Sequence changes in an antibody Fv designed against a Knr4/Smi1-like protein

The target is a Knr4/Smi1-like domain-containing protein from Acetivibrio, and the sequence used may represent one domain of it. Its binding site consists of loops rich in aspartate and glutamate, bordered by helices bearing polar and aromatic side chains. All structures and binding outcomes described here come from computational prediction rather than measurement.

Target sequence: MDYKEQILKLIQDYGEEDDFTGVSNSANILKVEEMLGLKLPKSYKWFIENYGHGGINGVEVYGISKADIPSCVRHTNNYRQYGLPVELVVIENCDEWLYCIDTGKMVDDECPIVRWDKNSKSTFLSFNNFYEYLYNRFNDNID

Starting Fv: VH: QVQLQESGPGLVAPSQSLSITCTVSGFSISNAYVNWVRQPPGKGLEWLGMIMPRDRTSYNSALKSRLSISKDNSKSQVFLKMNSLHTDDTARYYCARGKGRRMKYWGQGTTLTVSS VL: DIVLTQSPASLSASVGETVTITCRASGNIDAELAWYQQKQGKSPQLLVYYSSNLKDGVPSRFSGSGSGTQYSLKINSLQPEDFGSYYCQHYYTLPYTFGGGTKLEIK

Structure prediction before any mutation:
Amino acid sequence: MDYKEQILKLIQDYGEEDDFTGVSNSANILKVEEMLGLKLPKSYKWFIENYGHGGINGVEVYGISKADIPSCVRHTNNYRQYGLPVELVVIENCDEWLYCIDTGKMVDDECPIVRWDKNSKSTFLSFNNFYEYLYNRFNDNID
Amino acid sequence: QVQLQESGPGLVAPSQSLSITCTVSGFSISNAYVNWVRQPPGKGLEWLGMIMPRDRTSYNSALKSRLSISKDNSKSQVFLKMNSLHTDDTARYYCARGKGRRMKYWGQGTTLTVSS
Amino acid sequence: DIVLTQSPASLSASVGETVTITCRASGNIDAELAWYQQKQGKSPQLLVYYSSNLKDGVPSRFSGSGSGTQYSLKINSLQPEDFGSYYCQHYYTLPYTFGGGTKLEIK
């Protein structure tokens, strides 16, 4: 089953005009990688290019917003000060934990998604890649 | 169309308990963020608490001992309960659906008056 | 808990003027701040999220900015429909809190 096609259908069916900040160019993504000191998976770069920052159904995924510092960079740098492993990129704040891309485990330009608990500072594998993560997050809030 | 509507008792005596119902349509509350906010007459907004995905709740620190938020998914209803009412609890009470952790959709609010 | 301090508490301005409302957080909120407009007798309406992103349909004369603990909402060329109350709210960490509000009145 193609998660990317399912994500696109969820956005078409349930998305609203203010759900995403909008398209970003490849140069801005290269700047994000430079600022993080990390290579990003192809699926997450696709998300940033097409949607910037945001989500549907109460989900907010970091990326490039209209703020002067990209949101994924801002939050990653903030939590690095509190013990976030340097290979993790913060993509969603769930209040008690963060969803993060584990760039230290990149295979075929894709990375697993982990949960990092803000209090215990423990890391747990949650999804095999960004498309699986995004589909499940967007779909969970429909039913 | 996402809609929220609050309903409550209108007038309650001090020391009694309040229960306000938020009835929703146009979205499922099973995994939604639903907030409660109040506004005393002529004053600002005060966040009371919310119910989050997986039935987690959080409350205003000053009011935590008196507040309870719950829901009934089959009725599409979220409930605010507040115990030990004071006249200072007189306010308009709103429920609001979060778009993430920010409140995009608001009900019209319902007024509670706490008076002897 | 993070306390949001808005200033000014009230403001009088004429149509066509530009105004700035500020919101100071007692701790870092990493741009996770929203602005709401409330017209008299109405429910609050979301204007801005994540510090600077306008909700769709909000006029471009509104702009949000800031980082860390200091945030602002700017309204260029005020229109009659802009008068009312404005609130900042953070959603960085629990519990969430609102600022005290700014009442914008016609001069």

Residues are numbered sequentially along each chain. Binder residues are labelled VH or VL, and unlabelled residues belong to the target. Each design is built on, and compared with, the best one so far, called the reference.

The first design carries VL T93I in CDR-L3, where the threonine makes no stable contact with the target. The binder ends up with weaker predicted binding, and the mutation is dropped. The isoleucine rests against D95, but hydrogen bonds from VL N28 to N78 and from VL S52 to the A67 backbone disappear, and these losses may outweigh the added packing.

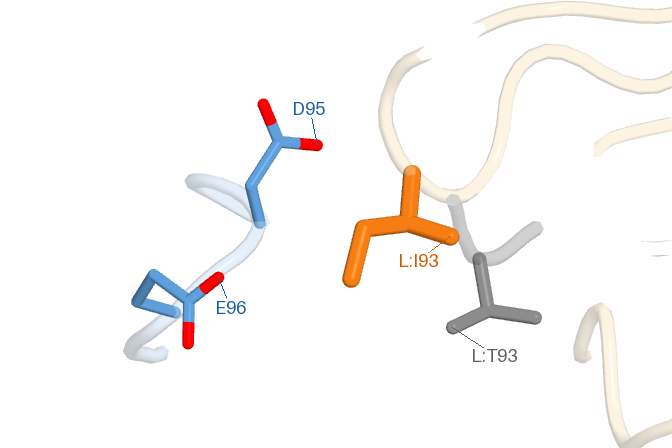
VL T93I beside D95 and E96, with the old side chain in gray, the new one in orange and target residues in blue. Only one of the repeated predictions is pictured each time, with dashes for its possible hydrogen bonds; the text follows the consensus of the predictions, so the two can differ.

The next design combines VL N53Q in CDR-L2 with VL Y91R in CDR-L3. The asparagine lies against K66 and hydrogen-bonds to its backbone, while the tyrosine only grazes E60. The pair greatly improves predicted binding and becomes the reference. Neither new side chain makes much contact, but the Fv shifts on the target. VH S30, VH N31 and VH Y33 gain hydrogen bonds to D143, N57 and N141, respectively, while VH R101 gives up its salt bridge to E60. The benefit probably comes from this repositioning, and cannot be assigned to either mutation alone.

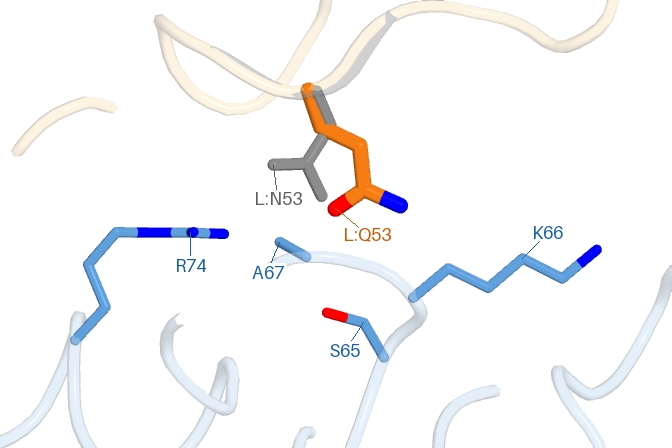
VL N53Q near S65, K66, A67 and R74, with the old binder superimposed on the new pose.

VL L94S replaces a CDR-L3 leucine that packs against D95. This is predicted to hurt binding severely, and the leucine stays. The complex can no longer be placed with confidence, so new contacts cannot be described. Serine may be too small to supply the packing that seats this loop.

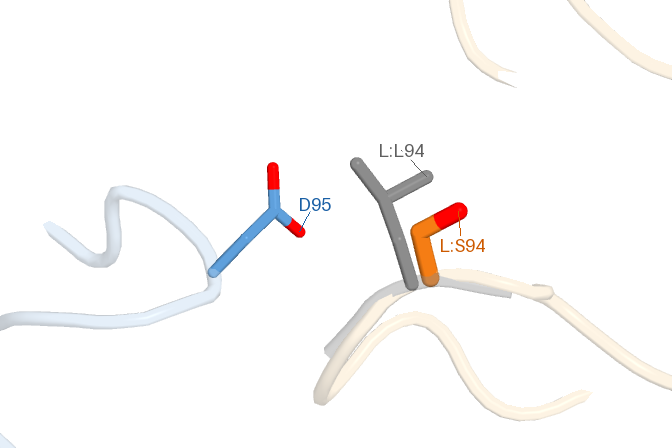
VL L94S beside D95, with the variant superimposed on the earlier design's pose.

VL T93I is now tried in the shifted pose, where the threonine packs against D95 and hydrogen-bonds to its backbone and to E96. Predicted binding improves, and this design becomes the reference. The isoleucine trades those bonds for packing against both residues, and neighbouring VL L94 gains a backbone hydrogen bond to D95. The same mutation thus has opposite effects in two backgrounds, suggesting that its value depends on how the loop sits against the target.

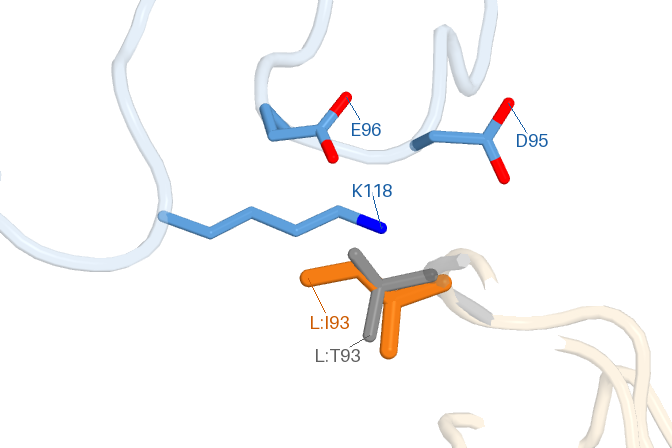
VL T93I with D95, E96 and K118.

VL Y92L alters a CDR-L3 tyrosine that lies against Y79 and K118 and whose backbone hydrogen-bonds to N93 and K118. The binder is expected to bind far worse, so the tyrosine is retained. Leucine preserves those backbone bonds but loses the packing, and the bonds from VL D30 to H75 and from VL L94 to D95 also go, despite new ones elsewhere. A broad aromatic ring seems better able to span Y79 and the lysine side chain.

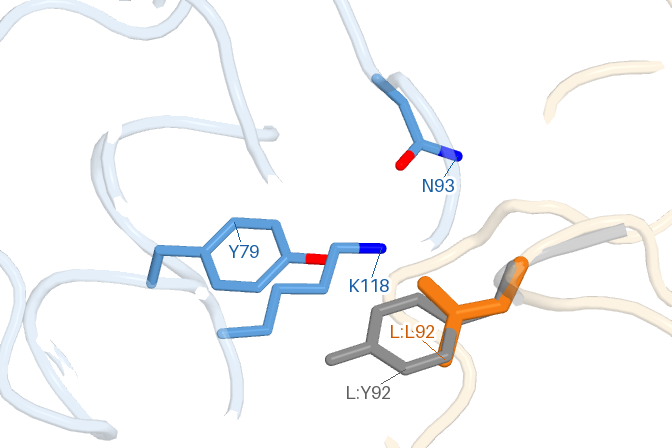
VL Y92L among Y79, N93 and K118.

VL L94F changes the leucine that now both packs against D95 and bonds to it through the backbone. The variant sharply reduces predicted binding and is discarded. As with serine, no reliable arrangement of the complex emerges. Since a smaller polar residue and a larger hydrophobic one both fare badly, the position probably depends on the particular shape of leucine.

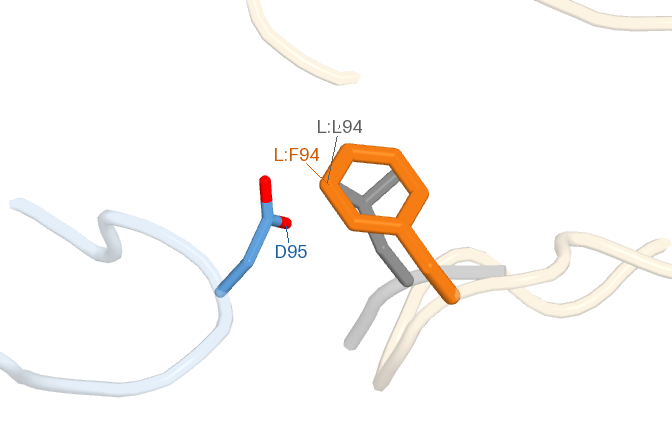
VL L94F beside D95.

In CDR-H2, VH P53T replaces a proline resting on N141 and I142. Binding is predicted to change little, and the reference stands. Threonine still touches N141 and adds a hydrogen bond to its backbone, but packing against I142 is lost, as is that of VH R54 against D140. These changes appear to cancel.

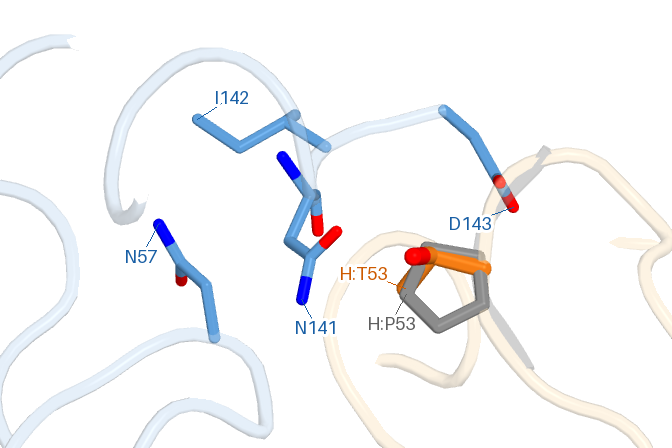
VH P53T with N57, N141, I142 and D143.

Another design pairs VH P53S, at the same proline, with VL A31W in CDR-L1, where the alanine only brushes R74 and N78. Predicted binding is much weaker than in the reference, and neither mutation is kept. Serine retains contact with N141, and tryptophan packs against R74, H75 and N78. However, VH R101 and VL E32 lose hydrogen bonds to N93, and VH R102 loses its salt bridge to E60. The bulky ring may disturb the centre of the interface, although the serine could also contribute.

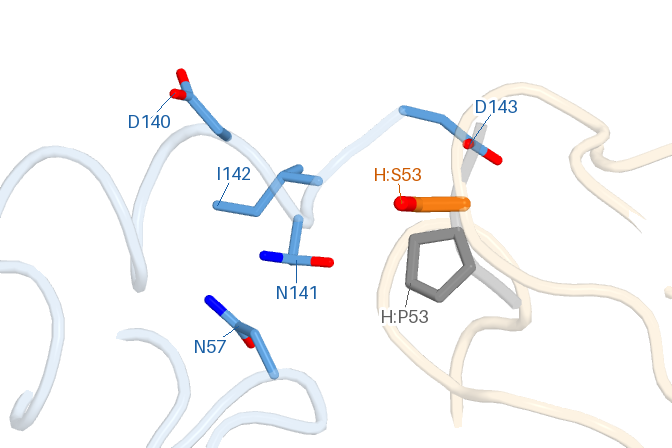
VH P53S with N57, D140, N141, I142 and D143.

VH S30Y alters a CDR-H1 serine that sits against D143, the target's C-terminal residue, and shares a backbone-to-backbone hydrogen bond with it. The binder ends up far worse in predicted binding, and the serine stays. Tyrosine still touches D143, but the backbone bond is gone. VH R54 gains a salt bridge to D140, yet nearby contacts with N141 and I142 are lost. A small side chain probably lets the target's tail approach more closely.

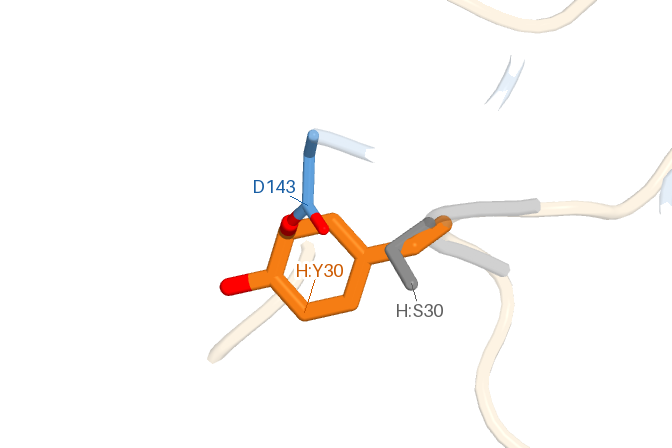
VH S30Y beside D143.

VH Y105K, in CDR-H3, replaces a tyrosine that scarcely reaches D18. The variant greatly reduces predicted binding and is not adopted. It yields no dependable pose, even though lysine might seem suited to this acidic surface. The contacts do not explain the result, but the tyrosine may support the loop's own structure.

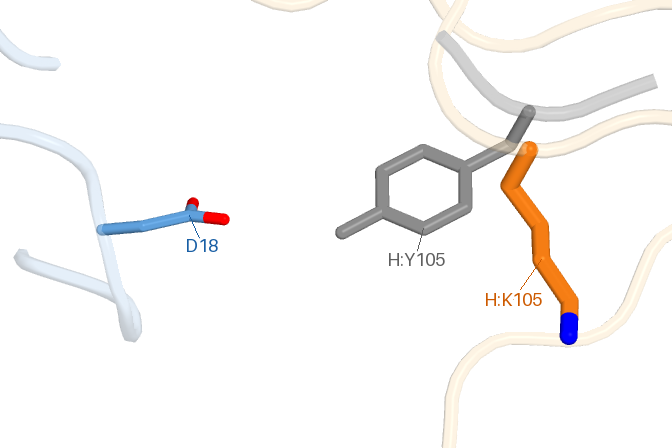
VH Y105K near D18.

VH R54K changes a CDR-H2 arginine that packs against D140, hydrogen-bonds to the I142 backbone and uses its own backbone to bond with D143. This has little predicted effect on binding, and the arginine remains. Lysine keeps only the bond to D143, suggesting that the arginine's side-chain contacts add little.

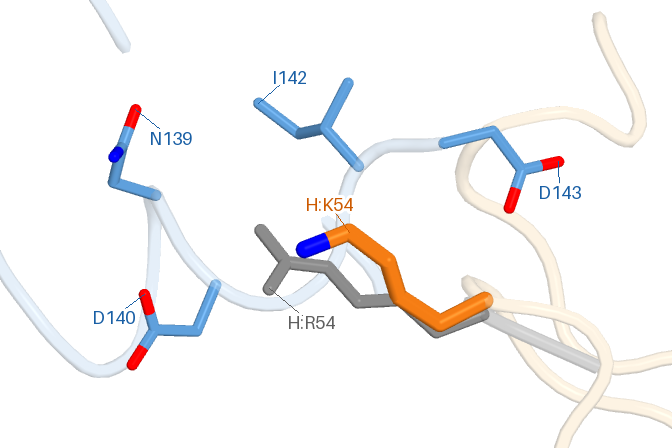
VH R54K with N139, D140, I142 and D143.

VH G98S replaces a CDR-H3 glycine that has no persistent contact with the target. Predicted binding improves, and the design becomes the reference. The serine makes no lasting contact either, so direct interactions do not account for the gain. Serine is less flexible than glycine and may steady the loop between VH R97 and VH K99, which face the acidic patch around E16.

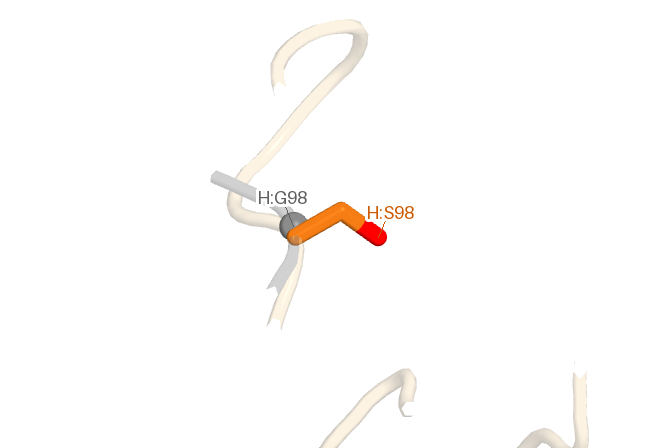
VH G98S, with no target residue close enough to be drawn.

VH R54K is revisited in this background, where the arginine hydrogen-bonds to the backbones of N139, D140 and I142, alongside its packing on D140 and its backbone bond to D143. The binder is expected to bind about as well as before, and the reference is unchanged. Again only the D143 bond survives, and VH K99 also loses its salt bridge to D18. Even these more extensive arginine contacts appear dispensable, at least when the positive charge is preserved.

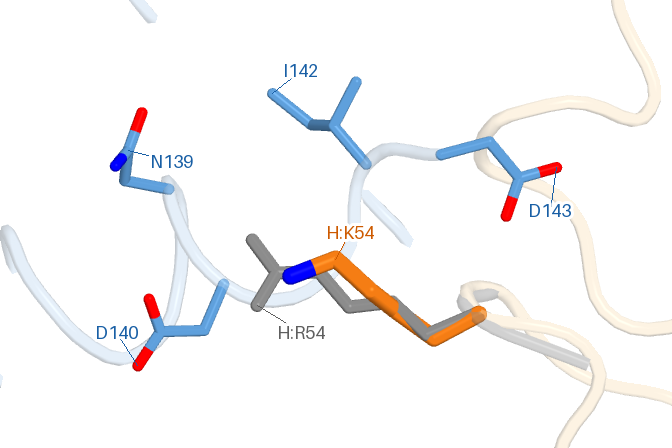
VH R54K in the VH G98S background, with N139, D140, I142 and D143.

VL D30N is tested together with VL L94R. The CDR-L1 aspartate packs against and hydrogen-bonds to H75, N78 and Y79, while the leucine holds its packing and backbone bond with D95. The pair sharply reduces predicted binding and is set aside. Asparagine still touches N78 and Y79 but forms none of the hydrogen bonds, perhaps because it is a poorer acceptor than aspartate. Arginine makes a salt bridge to D95 but lacks the backbone bond. Either mutation could be responsible, though the result agrees with the earlier sensitivity of VL L94.

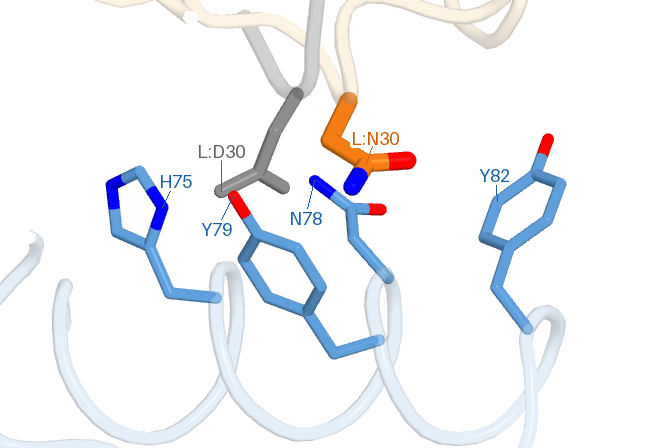
VL D30N with H75, N78, Y79 and Y82.

The best design overall carries VH G98S with VL N53Q, VL Y91R and VL T93I. It has a confidently modelled interface and is predicted to bind far better than the starting Fv.

Final Fv: VH: QVQLQESGPGLVAPSQSLSITCTVSGFSISNAYVNWVRQPPGKGLEWLGMIMPRDRTSYNSALKSRLSISKDNSKSQVFLKMNSLHTDDTARYYCARSKGRRMKYWGQGTTLTVSS VL: DIVLTQSPASLSASVGETVTITCRASGNIDAELAWYQQKQGKSPQLLVYYSSQLKDGVPSRFSGSGSGTQYSLKINSLQPEDFGSYYCQHRYILPYTFGGGTKLEIK

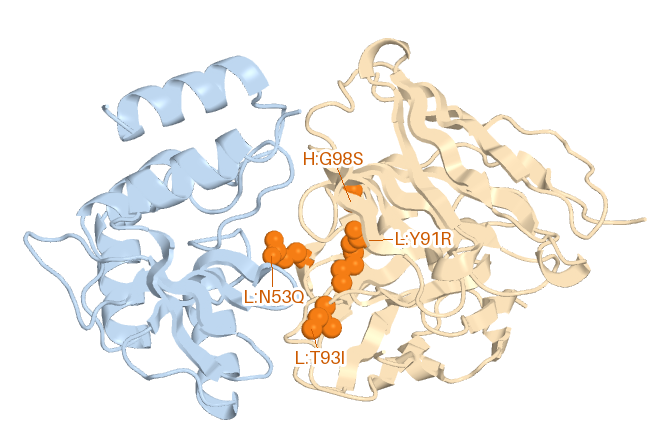
The final complex, with the target in pale blue, the binder in pale orange and side chains that differ from the start as orange spheres.

The predictions favor a binder whose CDR-L3 fits closely against the target, with an aromatic residue at VL 92 over Y79 and K118, leucine at VL 94 against D95 and, in the shifted pose, isoleucine at VL 93 against D95 and E96. They favor a small residue at VH 30 beside D143, and serine over glycine at VH 98, whereas VH 53 tolerates threonine and VH 54 lysine. The best model also meets E16, D18, D19 and D95 with the basic residues VH R97, VH K99, VH R101 and VH K104, and meets H75, N78 and Y79 with VL D30, although none of these is tested alone. The changes to avoid are replacing VL L94, shrinking VL Y92 and adding bulk at VH 30 or possibly VL 31. Extra positive charge is no general remedy on this acidic surface, since both designs that introduce it at VH 105 or VL 94 are predicted to bind far worse.